Editing a nanobody against a HigA family antidote protein

The target was a bacterial addiction module antidote protein of the HigA family: MPKSAQQPPIHPGEILKEEFLVPYGLSANRLALAIGVAPNRITGIVNGMRGITGETAILLARAFRTTPEFWINLQAHYDLELARAQVTKERIEGAEALSRELSAA

The starting binder was a nanobody (VHH): EVKLVESGGGLVQPGGSLRLSCAASGFTSKYYWMGWYRQTPGKQRDLVADIFFVGLTDYGDSVKGRFTISRDNTKNTVYLQMNSLKPEDTAVYYCAARRLPISSDPYWGQGTQVTVSS

The two are predicted to dock like this:
Amino acid sequence: MPKSAQQPPIHPGEILKEEFLVPYGLSANRLALAIGVAPNRITGIVNGMRGITGETAILLARAFRTTPEFWINLQAHYDLELARAQVTKERIEGAEALSRELSAA
Amino acid sequence: EVKLVESGGGLVQPGGSLRLSCAASGFTSKYYWMGWYRQTPGKQRDLVADIFFVGLTDYGDSVKGRFTISRDNTKNTVYLQMNSLKPEDTAVYYCAARRLPISSDPYWGQGTQVTVSS
Repeated sequence: MPKSAQQPPIHPGEILKEEFLVPYGLSANRLALAIGVAPNRITGIVNGMRGITGETAILLARAFRTTPEFWINLQAHYDLELARAQVTKERIEGAEALSRELSAA
Repeated sequence: EVKLVESGGGLVQPGGSLRLSCAASGFTSKYYWMGWYRQTPGKQRDLVADIFFVGLTDYGDSVKGRFTISRDNTKNTVYLQMNSLKPEDTAVYYCAARRLPISSDPYWGQGTQVTVSS
């Protein structure tokens, strides 16, 4: 069995919590206050209920000395891995049928 | 104590392939970069390939399309598949691991020699 098929994708909020908030002893609410966003945006991200937007990626990058791209790429990777588990074979075949049709034209 | 154990180096002809492995142990967090840097005498270590726990990758420009990094998180092991090797790839290859927020300094393996010559 492929290991990726058995593991749920890791939400970027888990990386924020485990690698930044916990080691710094920083609460989600304190981070939200420091970067000027509503507390439920950060708690939503940490709890896996909300994605990281470009604005948030820029602010996190400045707070934690990462790049904005680190956060956006984590989000994009999560979204794609989640979608791979959800998109049905029938929908993929429909898309591939169009691809074959376009190649034959 | 953080330990990185490398294997897979050696001598290979131009156009050939090698696969490097690096197993990590002793980390207290699970979300870290692992990867490979290489060094020739008199030069600084250059990024070859890096992979984050979730699968994000980064490659040095000179190896894109020829080298593939992968990671088995259950074994804490990364692999570097090196294809279409050139004499310019000759170097000591170092496994590296680095954490995100507490330290940017990598932990380094012992290095393994890769030599590409006829």

The site comprised target residues Glu14, Ile15, Glu18, Glu19, Phe20, Phe64, Phe70, Asn73, Leu74 and His77 in helices, and Ile10, Arg65, Thr66 and Thr67 in loops. Numbering is sequential along each chain and follows no antibody scheme.

All structures and all effects of edits were computed, not measured. Each mutant carried one edit to the template, meaning the best binder so far.

1. The edit p.Tyr31Arg was predicted to be harmful. In the binder's CDR1 loop, Tyr31 lay against target Ile10, Glu14, Ile15, Glu18 and Glu19 and hydrogen-bonded to Glu14. Arginine might seem suited to three glutamates, but its charge apparently could not replace the ring's packing. The mutant had no reliable pose to confirm this.

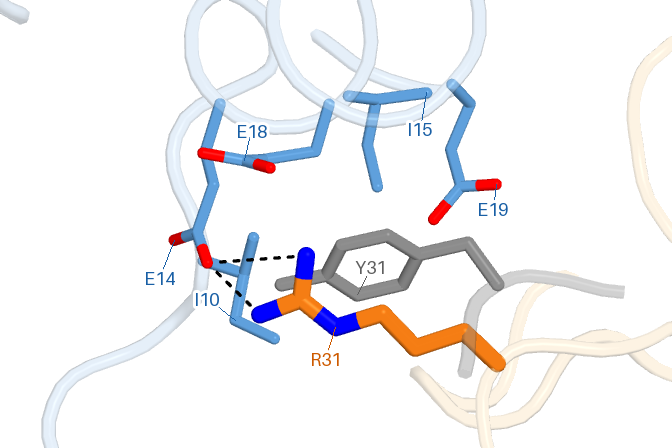
The edit p.Tyr31Arg, old side chain gray and new orange, with target Ile10, Glu14, Ile15, Glu18 and Glu19 in blue. Dashes in these pictures mark polar contacts in a single prediction; the text counts only contacts that most of the models share.

2. With p.Trp33Ile, the mutant came out far behind in the prediction. The template's Trp33, also in CDR1, rested on target Phe70. The mutant could not be placed with confidence, but isoleucine probably lacked the reach and flat surface to cover that ring.

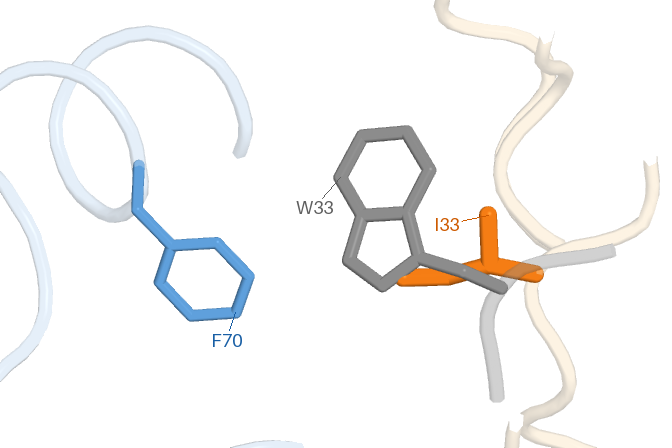
The edit p.Trp33Ile beside target Phe70.

3. In CDR2, p.Val54Gln made the modelled interaction much weaker. Binder Val54 had packed against target Ile10 and His77, with a backbone hydrogen bond to the latter. A longer, polar side chain may have fitted poorly there, although its contacts remained uncertain.

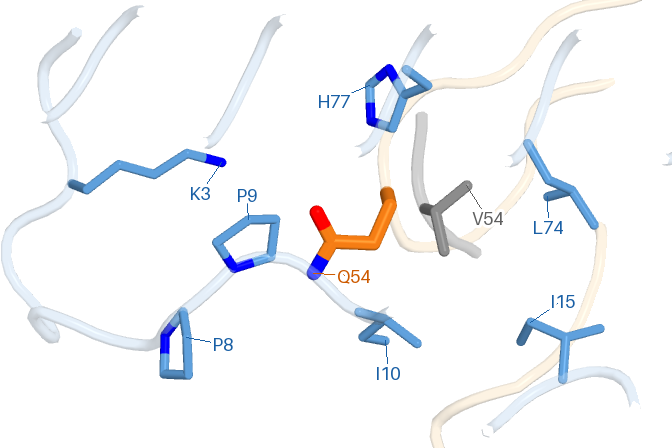
The edit p.Val54Gln among target residues including Ile10, Ile15, Leu74 and His77.

4. The p.Val54Thr mutant underperformed the template in silico and gave no dependable pose. Threonine keeps valine's branched shape but swaps a methyl for a hydroxyl, which suggested that nonpolar character mattered beside target Ile10.

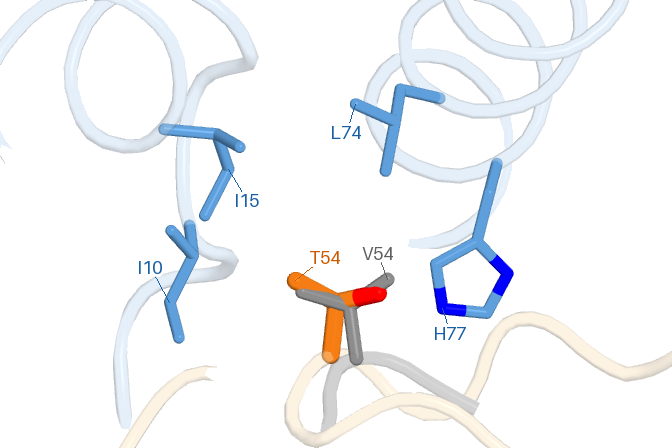
The edit p.Val54Thr with target Ile10, Ile15, Leu74 and His77.

5. The edit p.Tyr31Lys was predicted to be severely damaging. Its binding geometry was unresolved. Like arginine, lysine offered the target's glutamates a positive charge, yet presumably sacrificed the broad contact that tyrosine made with target Ile10 and Ile15.

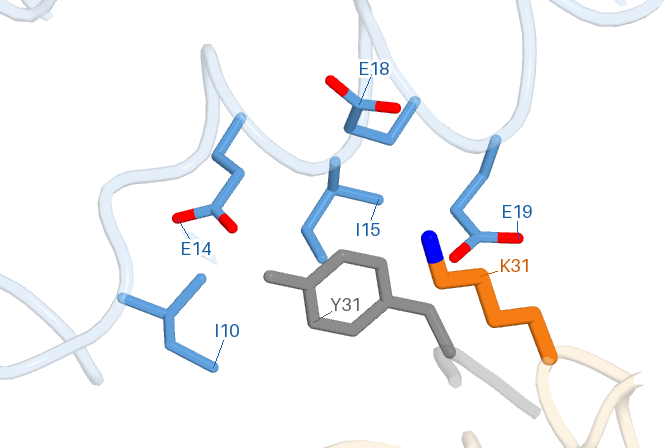
The edit p.Tyr31Lys with target Ile10, Glu14, Ile15, Glu18 and Glu19.

6. The prediction put p.Leu56Thr far behind the template. Leu56 of CDR2 had leaned on Asn73, Leu74 and His77 along a target helix. Threonine, shorter and more polar, probably could not span that patch, though no trustworthy complex emerged.

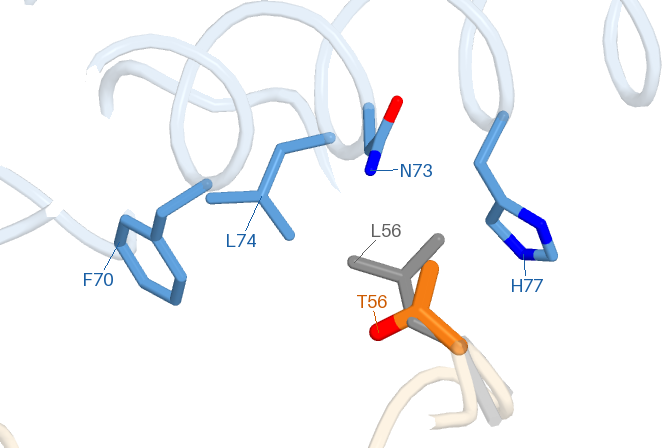
The edit p.Leu56Thr with target Phe70, Asn73, Leu74 and His77.

7. After p.Phe52Gln, the modelled interaction weakened sharply. Phe52 of CDR2 had sat against target Ile15, Phe70 and Leu74, an entirely hydrophobic group. The mutant's placement was uncertain, but burying an amide there would likely cost hydrogen bonds to water without replacing them.

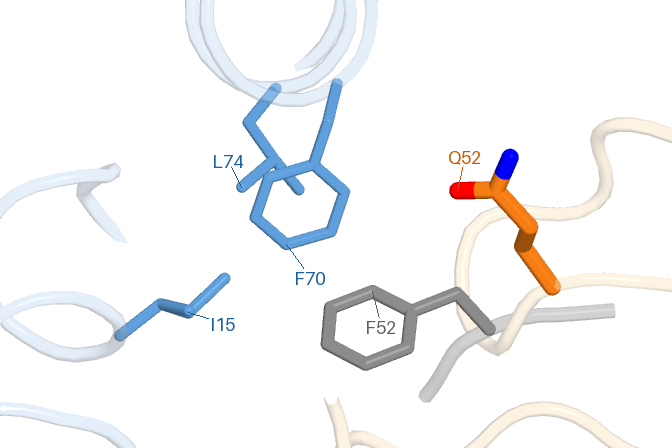
The edit p.Phe52Gln with target Ile15, Phe70 and Leu74.

8. The edit p.Leu56Pro was predicted to be very harmful, and no reliable pose was found. Like threonine, proline lacks the reach that carried leucine to target Asn73, Leu74 and His77. Its ring also restricts the backbone and may have distorted CDR2.

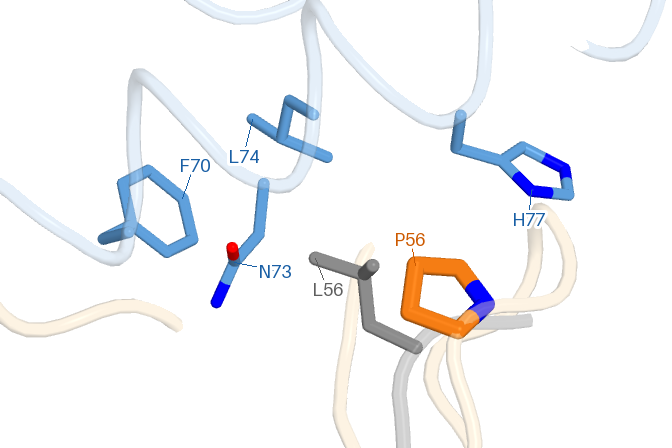
The edit p.Leu56Pro with target Phe70, Asn73, Leu74 and His77.

9. The p.Phe52Leu mutant came out behind in the prediction, its contacts undetermined. Leucine remained hydrophobic, which may explain why it cost less than glutamine. Even so, target Ile15, Phe70 and Leu74 seemed to prefer the larger aromatic surface.

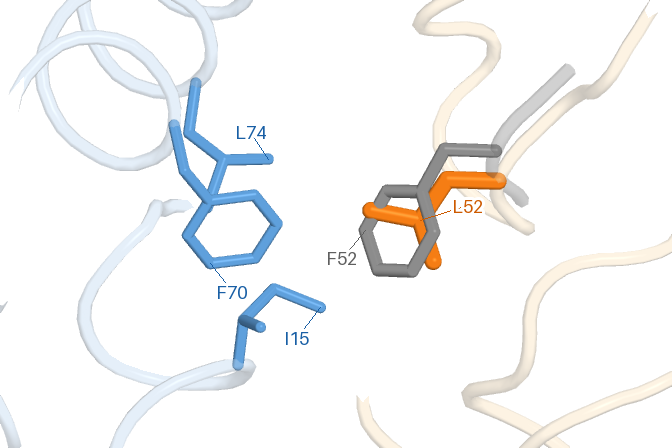
The edit p.Phe52Leu with target Ile15, Phe70 and Leu74.

10. In CDR1, p.Ser29Ile underperformed in silico. Binder Ser29 had only grazed target Glu19, and the mutant could not be positioned reliably, so the contacts did not explain the loss.

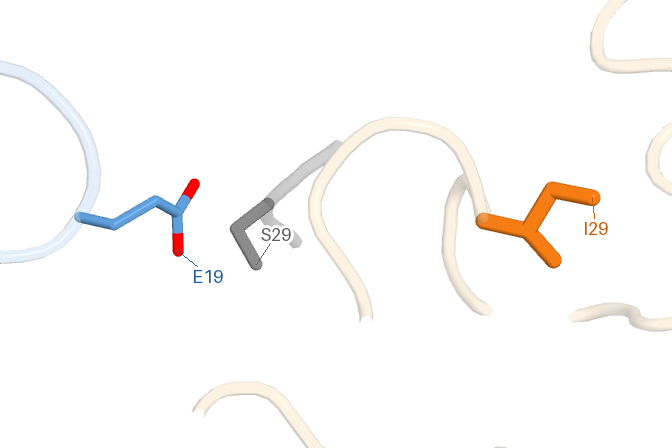
The p.Ser29Ile mutant laid onto the template's pose, beside target Glu19.

11. The edit p.Tyr31Asn left the modelled interaction much weaker and the pose in doubt. Asparagine can form hydrogen bonds, but it was probably too short to bond with target Glu14 while covering Ile10 and Ile15 as tyrosine had.

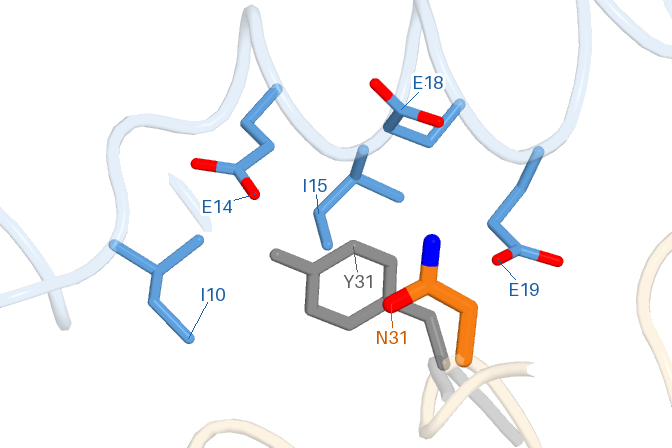
The p.Tyr31Asn mutant laid onto the template's pose, with target Ile10, Glu14, Ile15, Glu18 and Glu19.

12. The edit p.Val54Ile was predicted to be damaging. Isoleucine preserved the branching and nonpolar character of valine while adding one carbon. No firm pose was available, but together with the glutamine and threonine results, this suggested that the space by target Ile10 and His77 selected for size as well as hydrophobicity.

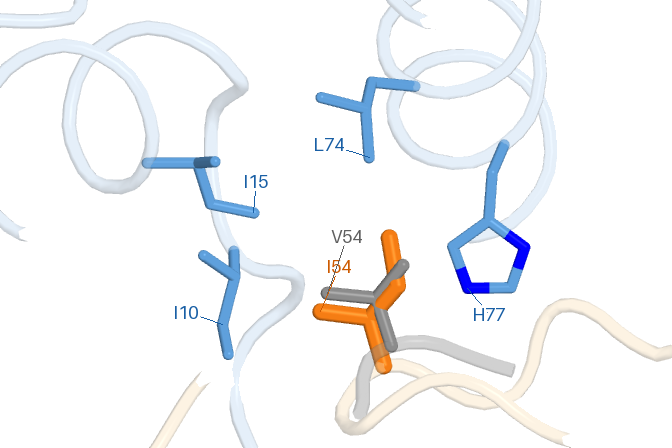
The edit p.Val54Ile with target Ile10, Ile15, Leu74 and His77.

13. In CDR3, p.Leu100Ile came out far ahead in the prediction, and this mutant became the template. Both side chains packed against target Glu19, Phe20 and Phe70, so no new partner accounted for the gain. Isoleucine is the same size as leucine but branches nearer the backbone, which may have improved the fit against the two rings or steadied the loop.

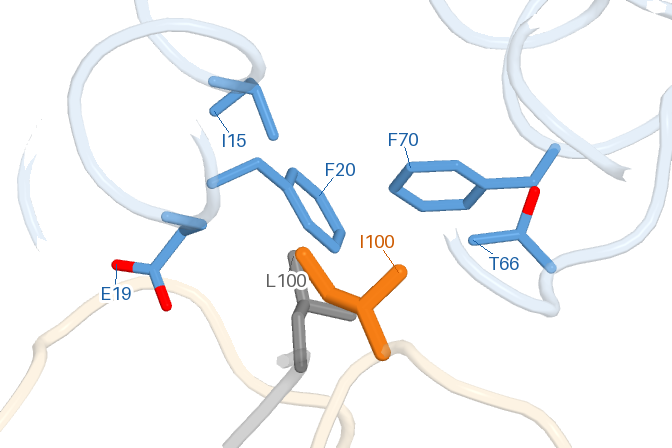
The edit p.Leu100Ile with target Ile15, Glu19, Phe20, Thr66 and Phe70.

14. The p.Ile100Phe mutant greatly underperformed the new template in silico, so Ile100 was retained. Phenylalanine still touched target Phe20 and reached Thr66, but lost Glu19 and Phe70. Nearby, binder Ile102 lost both its backbone hydrogen bond with target Arg65 and its packing against Thr66. The bulky ring probably displaced this stretch of CDR3, spreading the cost beyond the edited position.

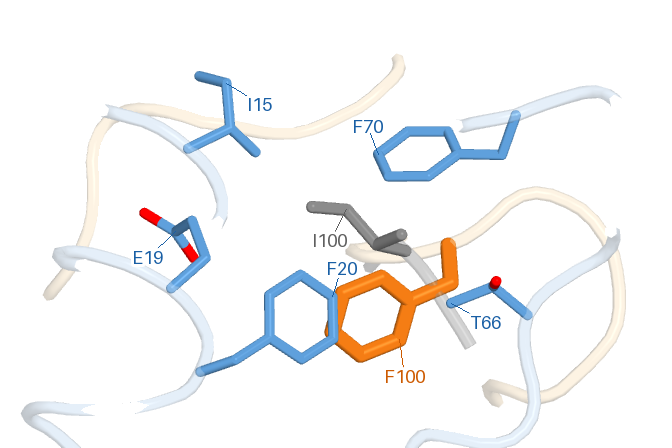
The edit p.Ile100Phe with target Ile15, Glu19, Phe20, Thr66 and Phe70.

15. The edit p.Ile102Glu was predicted to be advantageous and was carried into the template. Ile102 of CDR3 had lain along target Arg65, Thr66 and Thr67. Glutamate kept both threonine contacts and the hydrogen bond between its backbone and that of Arg65, but no longer packed against the arginine, and no salt bridge appeared between them. In CDR1, binder Lys30 gained a salt bridge with target Glu14, and binder Lys30 and Tyr31 gained backbone hydrogen bonds to target Glu19. The benefit may therefore have come indirectly, from a small shift in how the nanobody sat.

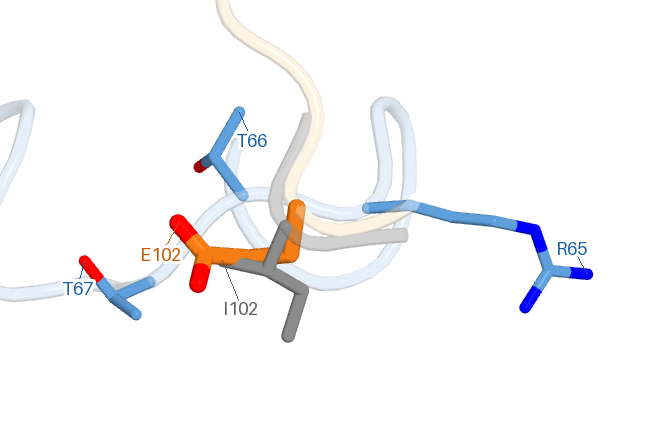
The edit p.Ile102Glu with target Arg65, Thr66 and Thr67.

16. Repeated on the updated template, p.Tyr31Asn fell far behind in the prediction and yielded no dependable pose. In this template, Tyr31 had all its original contacts plus the backbone bond to target Glu19. The CDR3 edits apparently could not compensate for losing its ring.

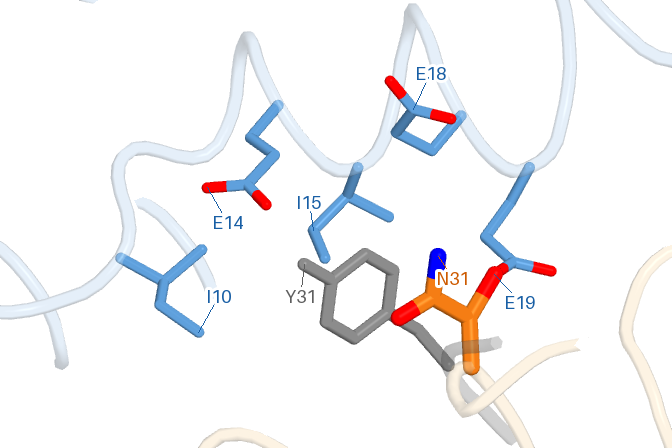
The edit p.Tyr31Asn with target Ile10, Glu14, Ile15, Glu18 and Glu19.

The best design carried p.Leu100Ile and p.Ile102Glu, had a confidently modelled interface and far outperformed the starting nanobody in silico: EVKLVESGGGLVQPGGSLRLSCAASGFTSKYYWMGWYRQTPGKQRDLVADIFFVGLTDYGDSVKGRFTISRDNTKNTVYLQMNSLKPEDTAVYYCAARRIPESSDPYWGQGTQVTVSS

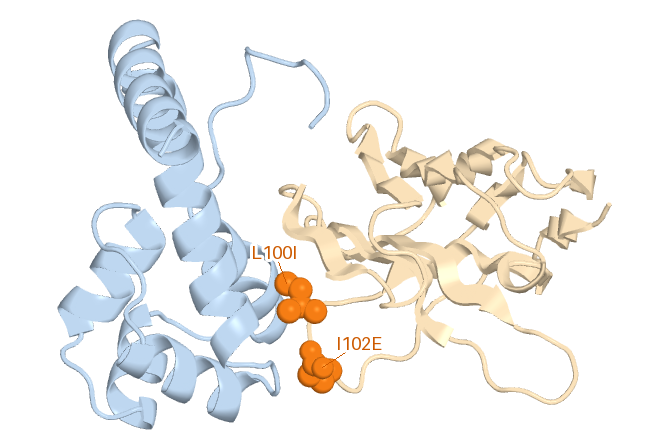
The final complex, with the target pale blue, the binder pale orange and its edited side chains, Ile100 and Glu102, as orange spheres.

Against this target, the predictions favored aromatic side chains at three binder positions: Tyr31 across the target's mixed patch of isoleucines and glutamates, Trp33 on target Phe70, and Phe52 against target Ile15, Phe70 and Leu74. They also favored aliphatic residues of particular shapes: a compact Val54 by target Ile10 and His77, a longer Leu56 along the helix, and a beta-branched Ile100 against target Phe20 and Phe70.

At binder position 102, glutamate was preferred to isoleucine, with the backbone bond to target Arg65 intact. In the final model, binder Ser29 and Lys30 made polar contacts with the target's glutamates, while binder Phe53 and Pro101 touched target Ile10 and Phe20, respectively. Of these four positions, only 29 was tested.

The predictions argued against trading Tyr31 for a positive charge or a small amide, removing the rings at 33 or 52, placing polar residues at 52, 54 or 56, and introducing proline at 56. Extra bulk at 29, 54 or 100 was also disfavored, even when it was hydrophobic.